# Substitutions in an antibody Fv against a Pseudomonadota integrase

The starting design was an antibody Fv modelled against a helical surface of an integrase from Pseudomonadota, with loops from both VH and VL in contact. All structures and binding outcomes here were computed, and none was measured.

Target sequence: MIRFGPHIRLTRRETERFKLITDLEPVGIRTLADLDAYIAQCKAHYWGVSRDTQFLHWLIDREYQKCRSAA

Starting design: VH: EVQLVESGGGLVKPGGSLRLSCAASGFTFSSSEMHWVRQTPEKRLEWVATIEWNDDDKYFPDSVKGRFTISRDNAKNSLYLQMNSLRAEDTAVYYCARPTGFDPSSSSQTDGVWGQGTTVTVSS VL: DIVMTQTPLSLSVTPGQPASISCKSSQRVDDVFGNSYLNWYLQKPGQSPQLLIYYASNRASGVPDRFSGSGSGTDFTLKISRVEAEDVGVYYCMQIYLFRLTFGGGTKVEIK

Numbering is sequential along each chain. Binder residues are marked VH or VL, and unmarked residues belong to the target.

In CDR-H2, VH Glu52 formed a salt bridge with Lys66, VH Asp57 paired with Arg13, Arg17 and Lys66, and VH Trp53 rested on Leu59. VH Phe102 in CDR-H3 lay against Gln54, Phe55 and Trp58. VL Phe33 in CDR-L1 met Tyr64, while in CDR-L3, VL Leu98 touched Gln65 and VL Phe99 touched Arg62 and Lys66.

## Trial 1: VH Ser31Thr

VH Ser31, in CDR-H1, had no consistent contact with the target. Putting threonine there loosened the starting design's predicted grip. The variant could not be placed reliably, and the contacts did not explain why an added methyl group mattered.

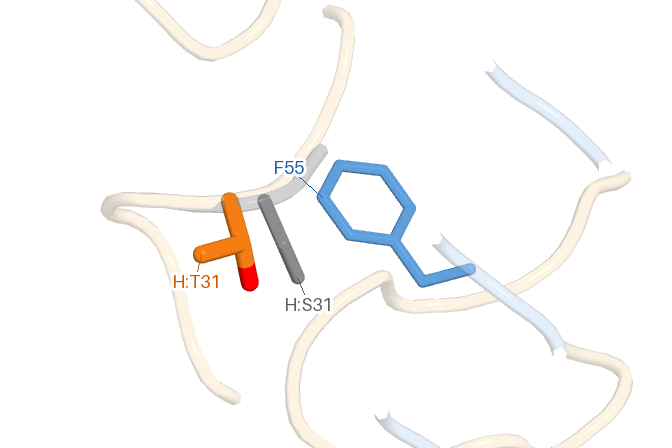
VH Ser31Thr laid onto the earlier pose near Phe55, with the old side chain gray, the new one orange and the target blue. Only one of the repeated predictions is pictured each time, with dashes for its possible hydrogen bonds; only those that persist from model to model count as bonds in the text.

## Trial 2: VH Asn54Asp

VH Asn54, in CDR-H2, only grazed Arg17. Changing it to aspartate was predicted to favor complex formation strongly, and the substitution was carried forward.

VH Asp54 formed salt bridges with Arg17, Arg62 and Lys66. Nearby, VH Glu52 and VH Trp53 gained contacts with Arg62, and VH Asp55 paired with Lys66. Adding a negative charge of nearly unchanged shape to this basic patch probably outweighed repulsion from neighboring Glu63.

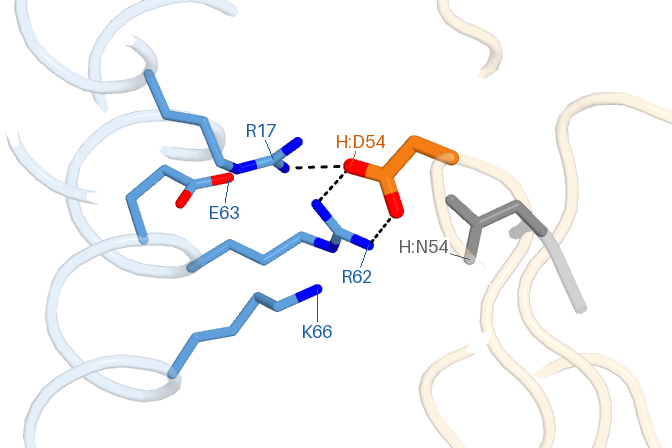
VH Asn54Asp among Arg17, Arg62, Glu63 and Lys66, with the old binder laid onto the new pose.

## Trial 3: VH Asp54Leu

Leucine replaced the aspartate that bridged Arg17, Arg62 and Lys66. As a variant of the best design so far, this was a much weaker predicted binder. No dependable pose emerged, plausibly because a hydrophobic side chain could not compensate those clustered positive charges.

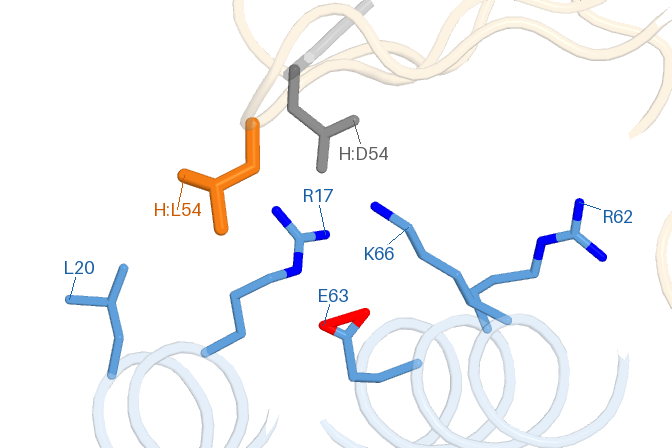
VH Asp54Leu beside Arg17, Leu20, Arg62, Glu63 and Lys66.

## Trial 4: VH Asp57Glu

VH Asp57, then paired with Arg13 and Lys66, was lengthened to glutamate. The computed change in binding was a large decrease, and the binder's placement became uncertain. Since the charge was preserved, side-chain reach probably mattered here.

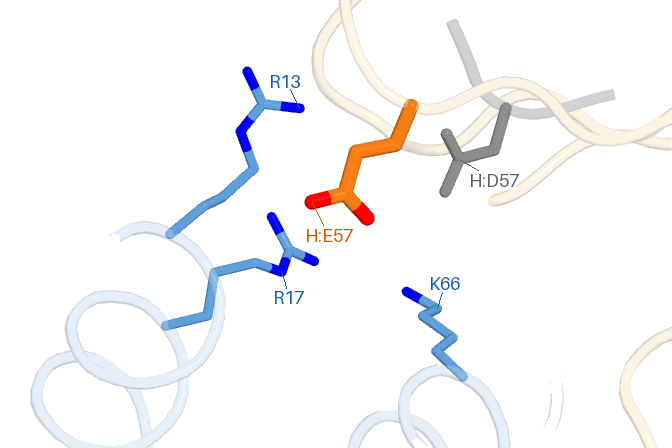
VH Asp57Glu with Arg13, Arg17 and Lys66.

## Trial 5: VL Tyr37Lys

VL Tyr37, in CDR-L1, lay against Gln65. Grafting lysine onto the best design so far at this position greatly loosened its predicted grip. No reliable complex was obtained. A flexible, charged chain may have been a poor replacement for the ring's flat surface.

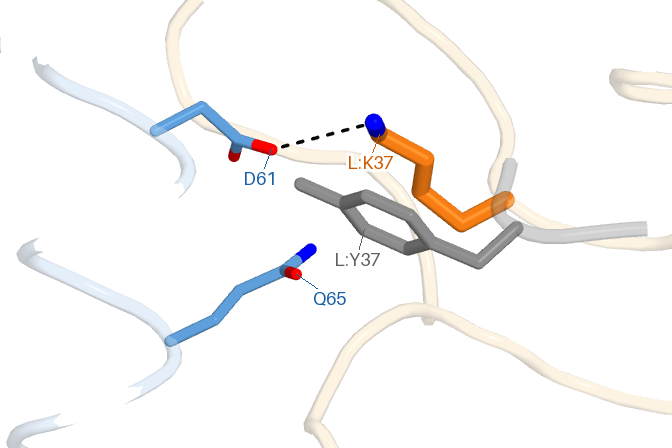
VL Tyr37Lys near Asp61 and Gln65.

## Trial 6: VL Phe33Tyr

VL Phe33 by then nestled against Asp36, Ile39 and Tyr64. Tyrosine was predicted to disfavor complex formation strongly, and left the pose unresolved. Its extra hydroxyl may have been crowded, or buried without a hydrogen-bond partner.

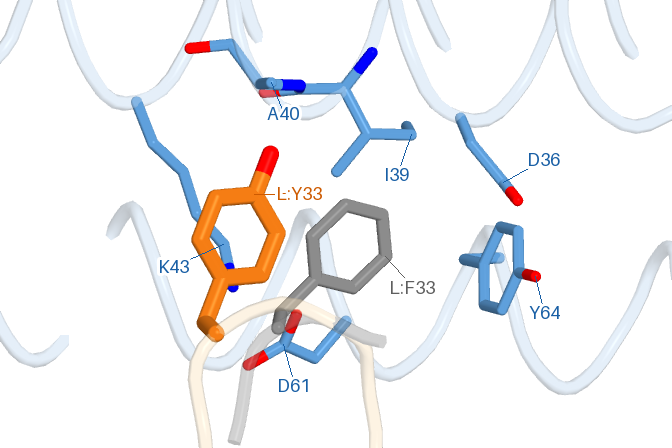
VL Phe33Tyr laid onto the earlier pose, near Asp36, Ile39 and Tyr64.

## Trial 7: VH Ser107Gly + VH Gln109Trp

In CDR-H3, VH Ser107 rested on Phe55 and VH Gln109 brushed Arg51. With glycine and tryptophan in their respective places, the variant was a weaker predicted binder than the best design so far.

VH Gly107 only skimmed Arg51, while VH Trp109 lay against Trp58. The new aromatic contact apparently failed to offset lost packing or altered loop shape, though this trial could not separate the two substitutions.

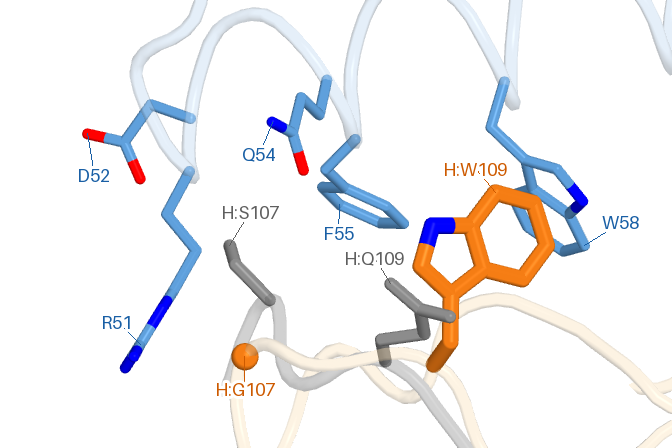
VH Ser107Gly + VH Gln109Trp near Arg51, Phe55 and Trp58.

## Trial 8: VL Tyr37Arg

Arginine replaced the VL Tyr37 ring that lay on Gln65. Predicted binding fell sharply.

VL Arg37 found no lasting partner, and the pose shifted. VH Glu52 gained a salt bridge with Lys66, but VH Phe102 lost Gln54, and VL Val32 and VL Phe33 lost Asp36. Together with the lysine result, this suggested that the ring helped seat the binder in a way long basic side chains could not.

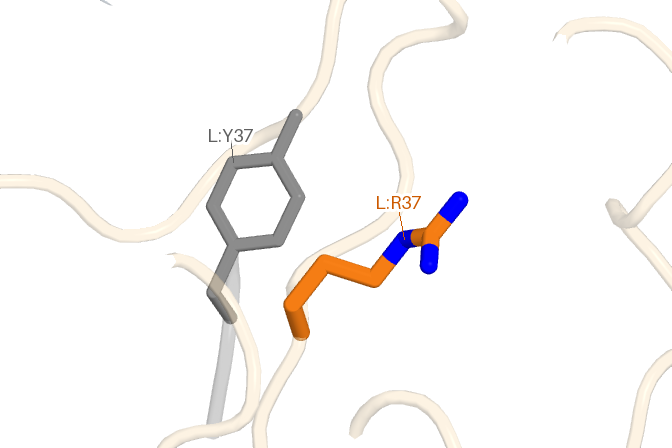
VL Tyr37Arg, with the old binder laid onto the new pose and no target residue close enough to draw.

## Trial 9: VH Glu52Asp + VH Ser107Gly

VH Glu52 paired with Arg62, and VH Ser107 rested on Phe55. Grafting aspartate and glycine onto the best design so far improved its predicted grip, and both were carried forward.

VH Asp52 paired with Lys66, and VH Gly107 lightly touched Arg51 and Phe55. The salt bridges from VH Asp54 to Arg62 and from VH Asp55 to Lys66 were lost. The shorter acid may have fitted better, or glycine may have relaxed CDR-H3, but neither was tested alone.

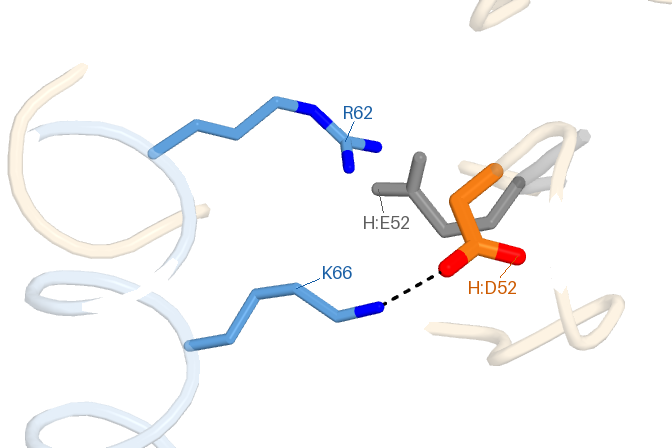
VH Glu52Asp with Arg62 and Lys66.

## Trial 10: VH Gly101Arg + VL Asp31Leu

VH Gly101 grazed Trp58, and VL Asp31 sat near the like charge of Asp61. Substituting arginine and leucine, respectively, was predicted to disfavor complex formation strongly.

VH Arg101 made no stable contact, whereas VL Leu31 lay against Asp61, Tyr64 and Gln65. Other contacts appeared at Arg51, Phe55 and Ser69. However, VH Asp54 lost its salt bridge to Arg17, VH Asp57 lost its bridge to Arg13, and VH Phe102 left Phe55. Those losses probably outweighed the gains, and either substitution could have caused them.

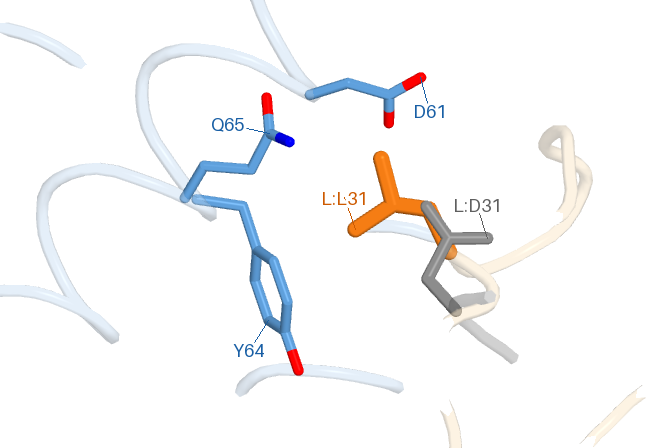
VL Asp31Leu beside Asp61, Tyr64 and Gln65.

## Trial 11: VL Ile96Asn

VL Ile96, in CDR-L3, had no persistent target contact. The asparagine variant was a stronger predicted binder and became the best design so far.

VL Asn96 made only marginal contact with Gln65, too little to explain the gain. A polar side chain may have helped arrange the surrounding residues that met Gln65.

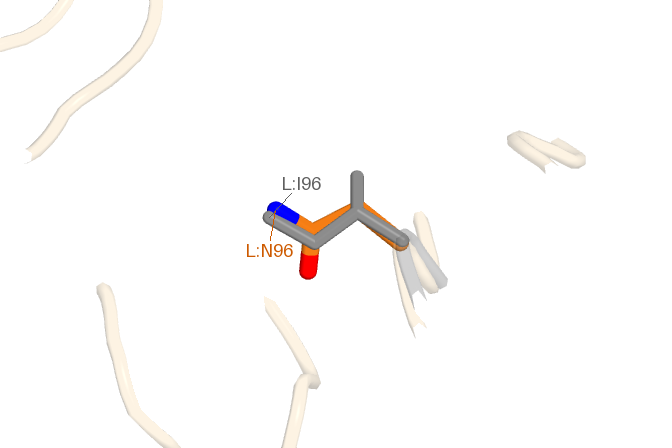
VL Ile96Asn, with no target residue close enough to draw.

## Trial 12: VH Pro104Arg

VH Pro104, which brushed Phe55 from CDR-H3, became arginine. The computed effect on binding was a large decrease.

Contacts nevertheless grew: VH Arg104 lay against Phe55, VH Asp52 against Lys66 and VL Phe33 against Ala40. These did not account for the result. Losing proline's backbone restraint was one possible cost.

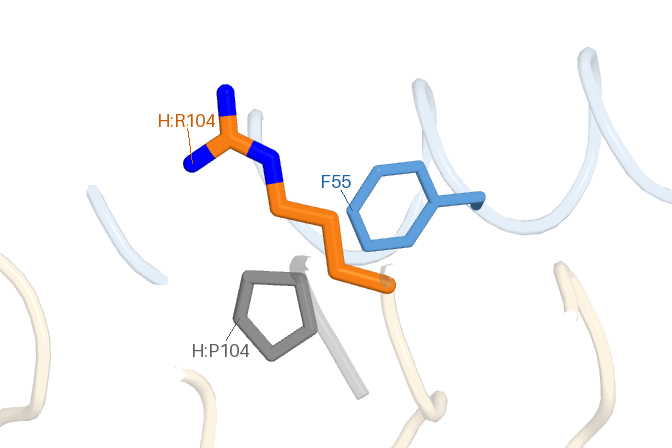
VH Pro104Arg next to Phe55.

## Trial 13: VL Leu98Ser + VL Phe99Arg

VL Leu98 packed against Gln65 and Arg68 and made a backbone hydrogen bond to Gln65, while VL Phe99 covered Gln65 and Lys66. Introducing serine and arginine greatly loosened the predicted grip of the best design so far.

The variant had no trustworthy pose. The pair removed two hydrophobic surfaces and added positive charge near a basic patch, and either effect could have contributed.

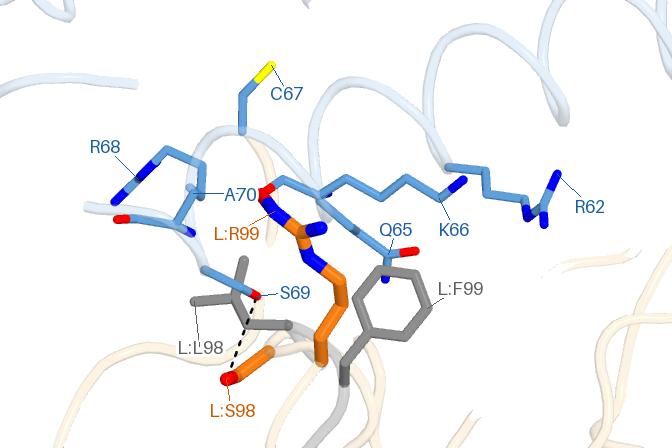
VL Leu98Ser + VL Phe99Arg near Arg62, Gln65, Lys66 and Arg68.

## Trial 14: VH Asp52Glu + VH Phe102Arg

VH Asp52 by then bridged both Arg62 and Lys66, and VH Phe102 lay against Gln54, Phe55 and Trp58. Restoring glutamate while replacing the ring with arginine was predicted to disfavor complex formation strongly.

VH Glu52 still touched Lys66 but kept a salt bridge only with Arg62, and VH Arg102 scarcely reached Phe55 and Trp58. VL Val32 left Asp36, and VL Tyr37 lost a hydrogen bond to Gln65. Lost aromatic packing was a plausible cause, though the longer acid may have shared the cost.

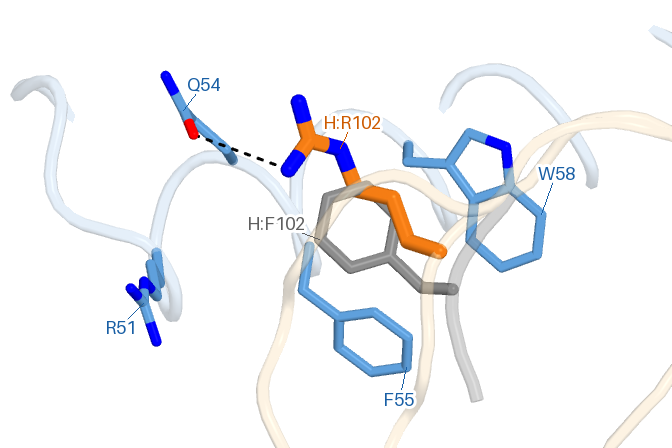
VH Phe102Arg with Arg51, Gln54, Phe55 and Trp58.

## Trial 15: VL Tyr97Asp

VL Tyr97, in CDR-L3, rested on Gln65. The aspartate variant was a much weaker predicted binder than the best design so far.

VL Asp97 hardly touched Gln65, and both VL Tyr37 and the VL Leu98 backbone lost their hydrogen bonds to it, although VL Phe33 gained Ala40. The ring probably supported the network around Gln65.

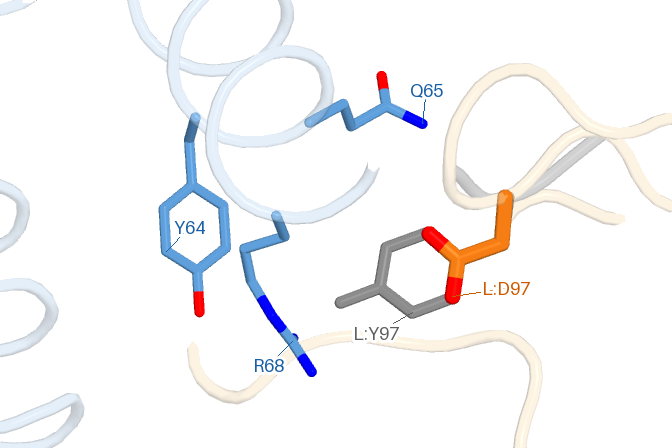
VL Tyr97Asp near Tyr64, Gln65 and Arg68.

## Trial 16: VH Asp52Gln

Glutamine replaced the aspartate that paired with Arg62 and Lys66. Predicted binding dropped steeply. VH Gln52 made only glancing contact with both, consistent with a need for negative charge, although the side chain was also longer.

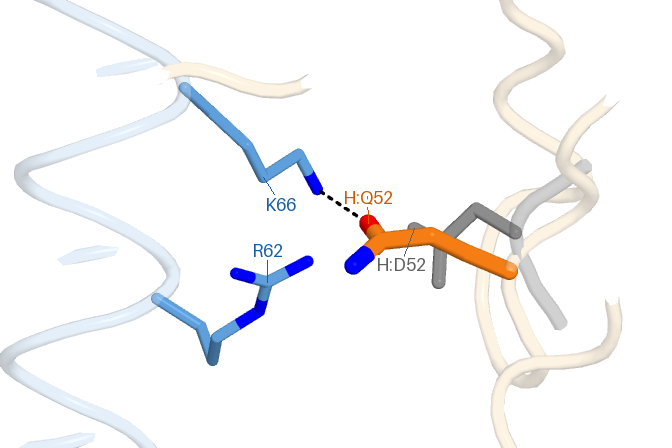
VH Asp52Gln beside Arg62 and Lys66.

## Trial 17: VH Asp55Glu + VL Phe33Tyr

VH Asp55 formed salt bridges with Arg13 and Arg17, and VL Phe33 sat against Asp36, Ile39 and Tyr64. Grafting glutamate and tyrosine onto the best design so far greatly loosened its modelled grip.

No reliable pose was found. The tyrosine had been costly alone in an earlier design and may have been enough here, so the effect of VH Glu55 remained unknown.

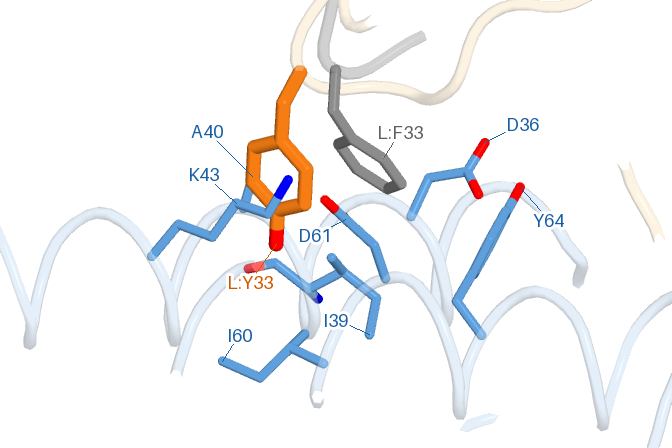
VL Phe33Tyr laid onto the earlier pose, among Asp36, Ile39, Ala40 and Tyr64.

## Trial 18: VH Pro104Gly + VL Asn35Asp

VH Pro104 grazed Phe55, and VL Asn35 in CDR-L1 made a hydrogen bond to Asp61. Glycine and aspartate at these positions were predicted to disfavor complex formation strongly.

The binder's position was left uncertain. Glycine may have made CDR-H3 too flexible, or the new acid may have repelled Asp61, and the trial did not distinguish these.

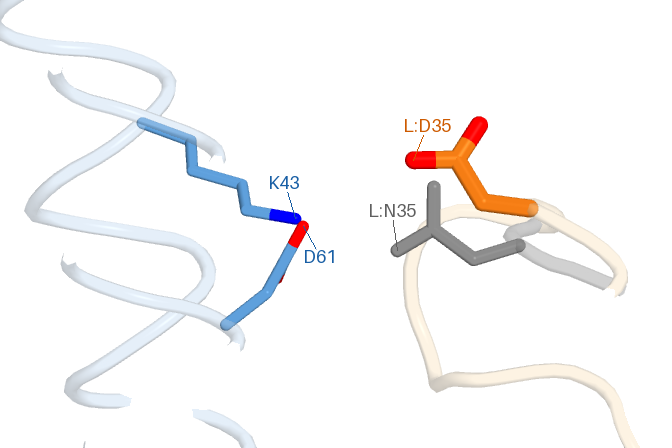
VL Asn35Asp laid onto the earlier pose, near Lys43 and Asp61.

## VH Glu52Asp + VH Asn54Asp + VH Ser107Gly + VL Ile96Asn

The best design overall came from trial 11 and carried these four substitutions. It ranked far above the start in predicted binding, and its interface was modelled with confidence.

Final design: VH: EVQLVESGGGLVKPGGSLRLSCAASGFTFSSSEMHWVRQTPEKRLEWVATIDWDDDDKYFPDSVKGRFTISRDNAKNSLYLQMNSLRAEDTAVYYCARPTGFDPSSGSQTDGVWGQGTTVTVSS VL: DIVMTQTPLSLSVTPGQPASISCKSSQRVDDVFGNSYLNWYLQKPGQSPQLLIYYASNRASGVPDRFSGSGSGTDFTLKISRVEAEDVGVYYCMQNYLFRLTFGGGTKVEIK

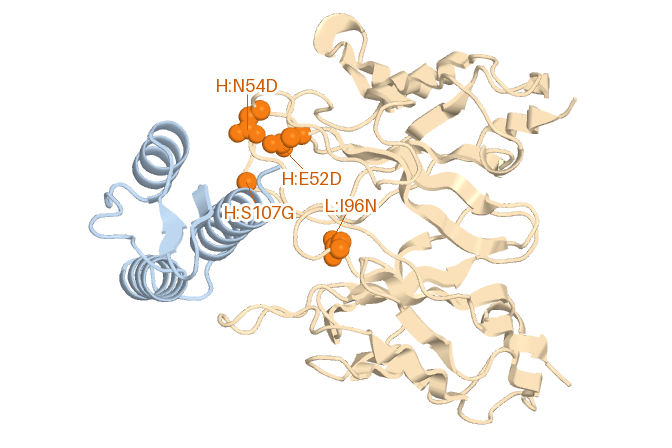
The whole final complex, with the target pale blue, the binder pale orange and side chains that differ from the start as orange spheres.

## What the predictions favored

The predictions favored short acids facing the basic patch of Arg13, Arg17, Arg62 and Lys66. VH Asp52, VH Asp54, VH Asp55 and VH Asp57 supplied them, with VH Glu33 and VH Trp53 also meeting Arg62. The clearest evidence was at VH position 54, where aspartate far outranked both asparagine and leucine.

Elsewhere they favored aromatic and hydrophobic packing: VH Phe102 on Gln54, Phe55 and Trp58, and VL Phe33 on Asp36, Ile39 and Tyr64. VL Tyr37, VL Tyr97, VL Leu98 and VL Phe99 surrounded Gln65, with asparagine preferred to isoleucine at VL position 96. VL Asn35 gave Asp61 a neutral hydrogen-bond partner.

They argued against neutral residues at VH positions 52 and 54, a longer acid at VH position 57, a hydroxyl on VL Phe33, arginine in place of VH Pro104, and charged replacements for the contacting rings. New contacts alone were a poor guide, since several variants gained them and still fell in predicted binding.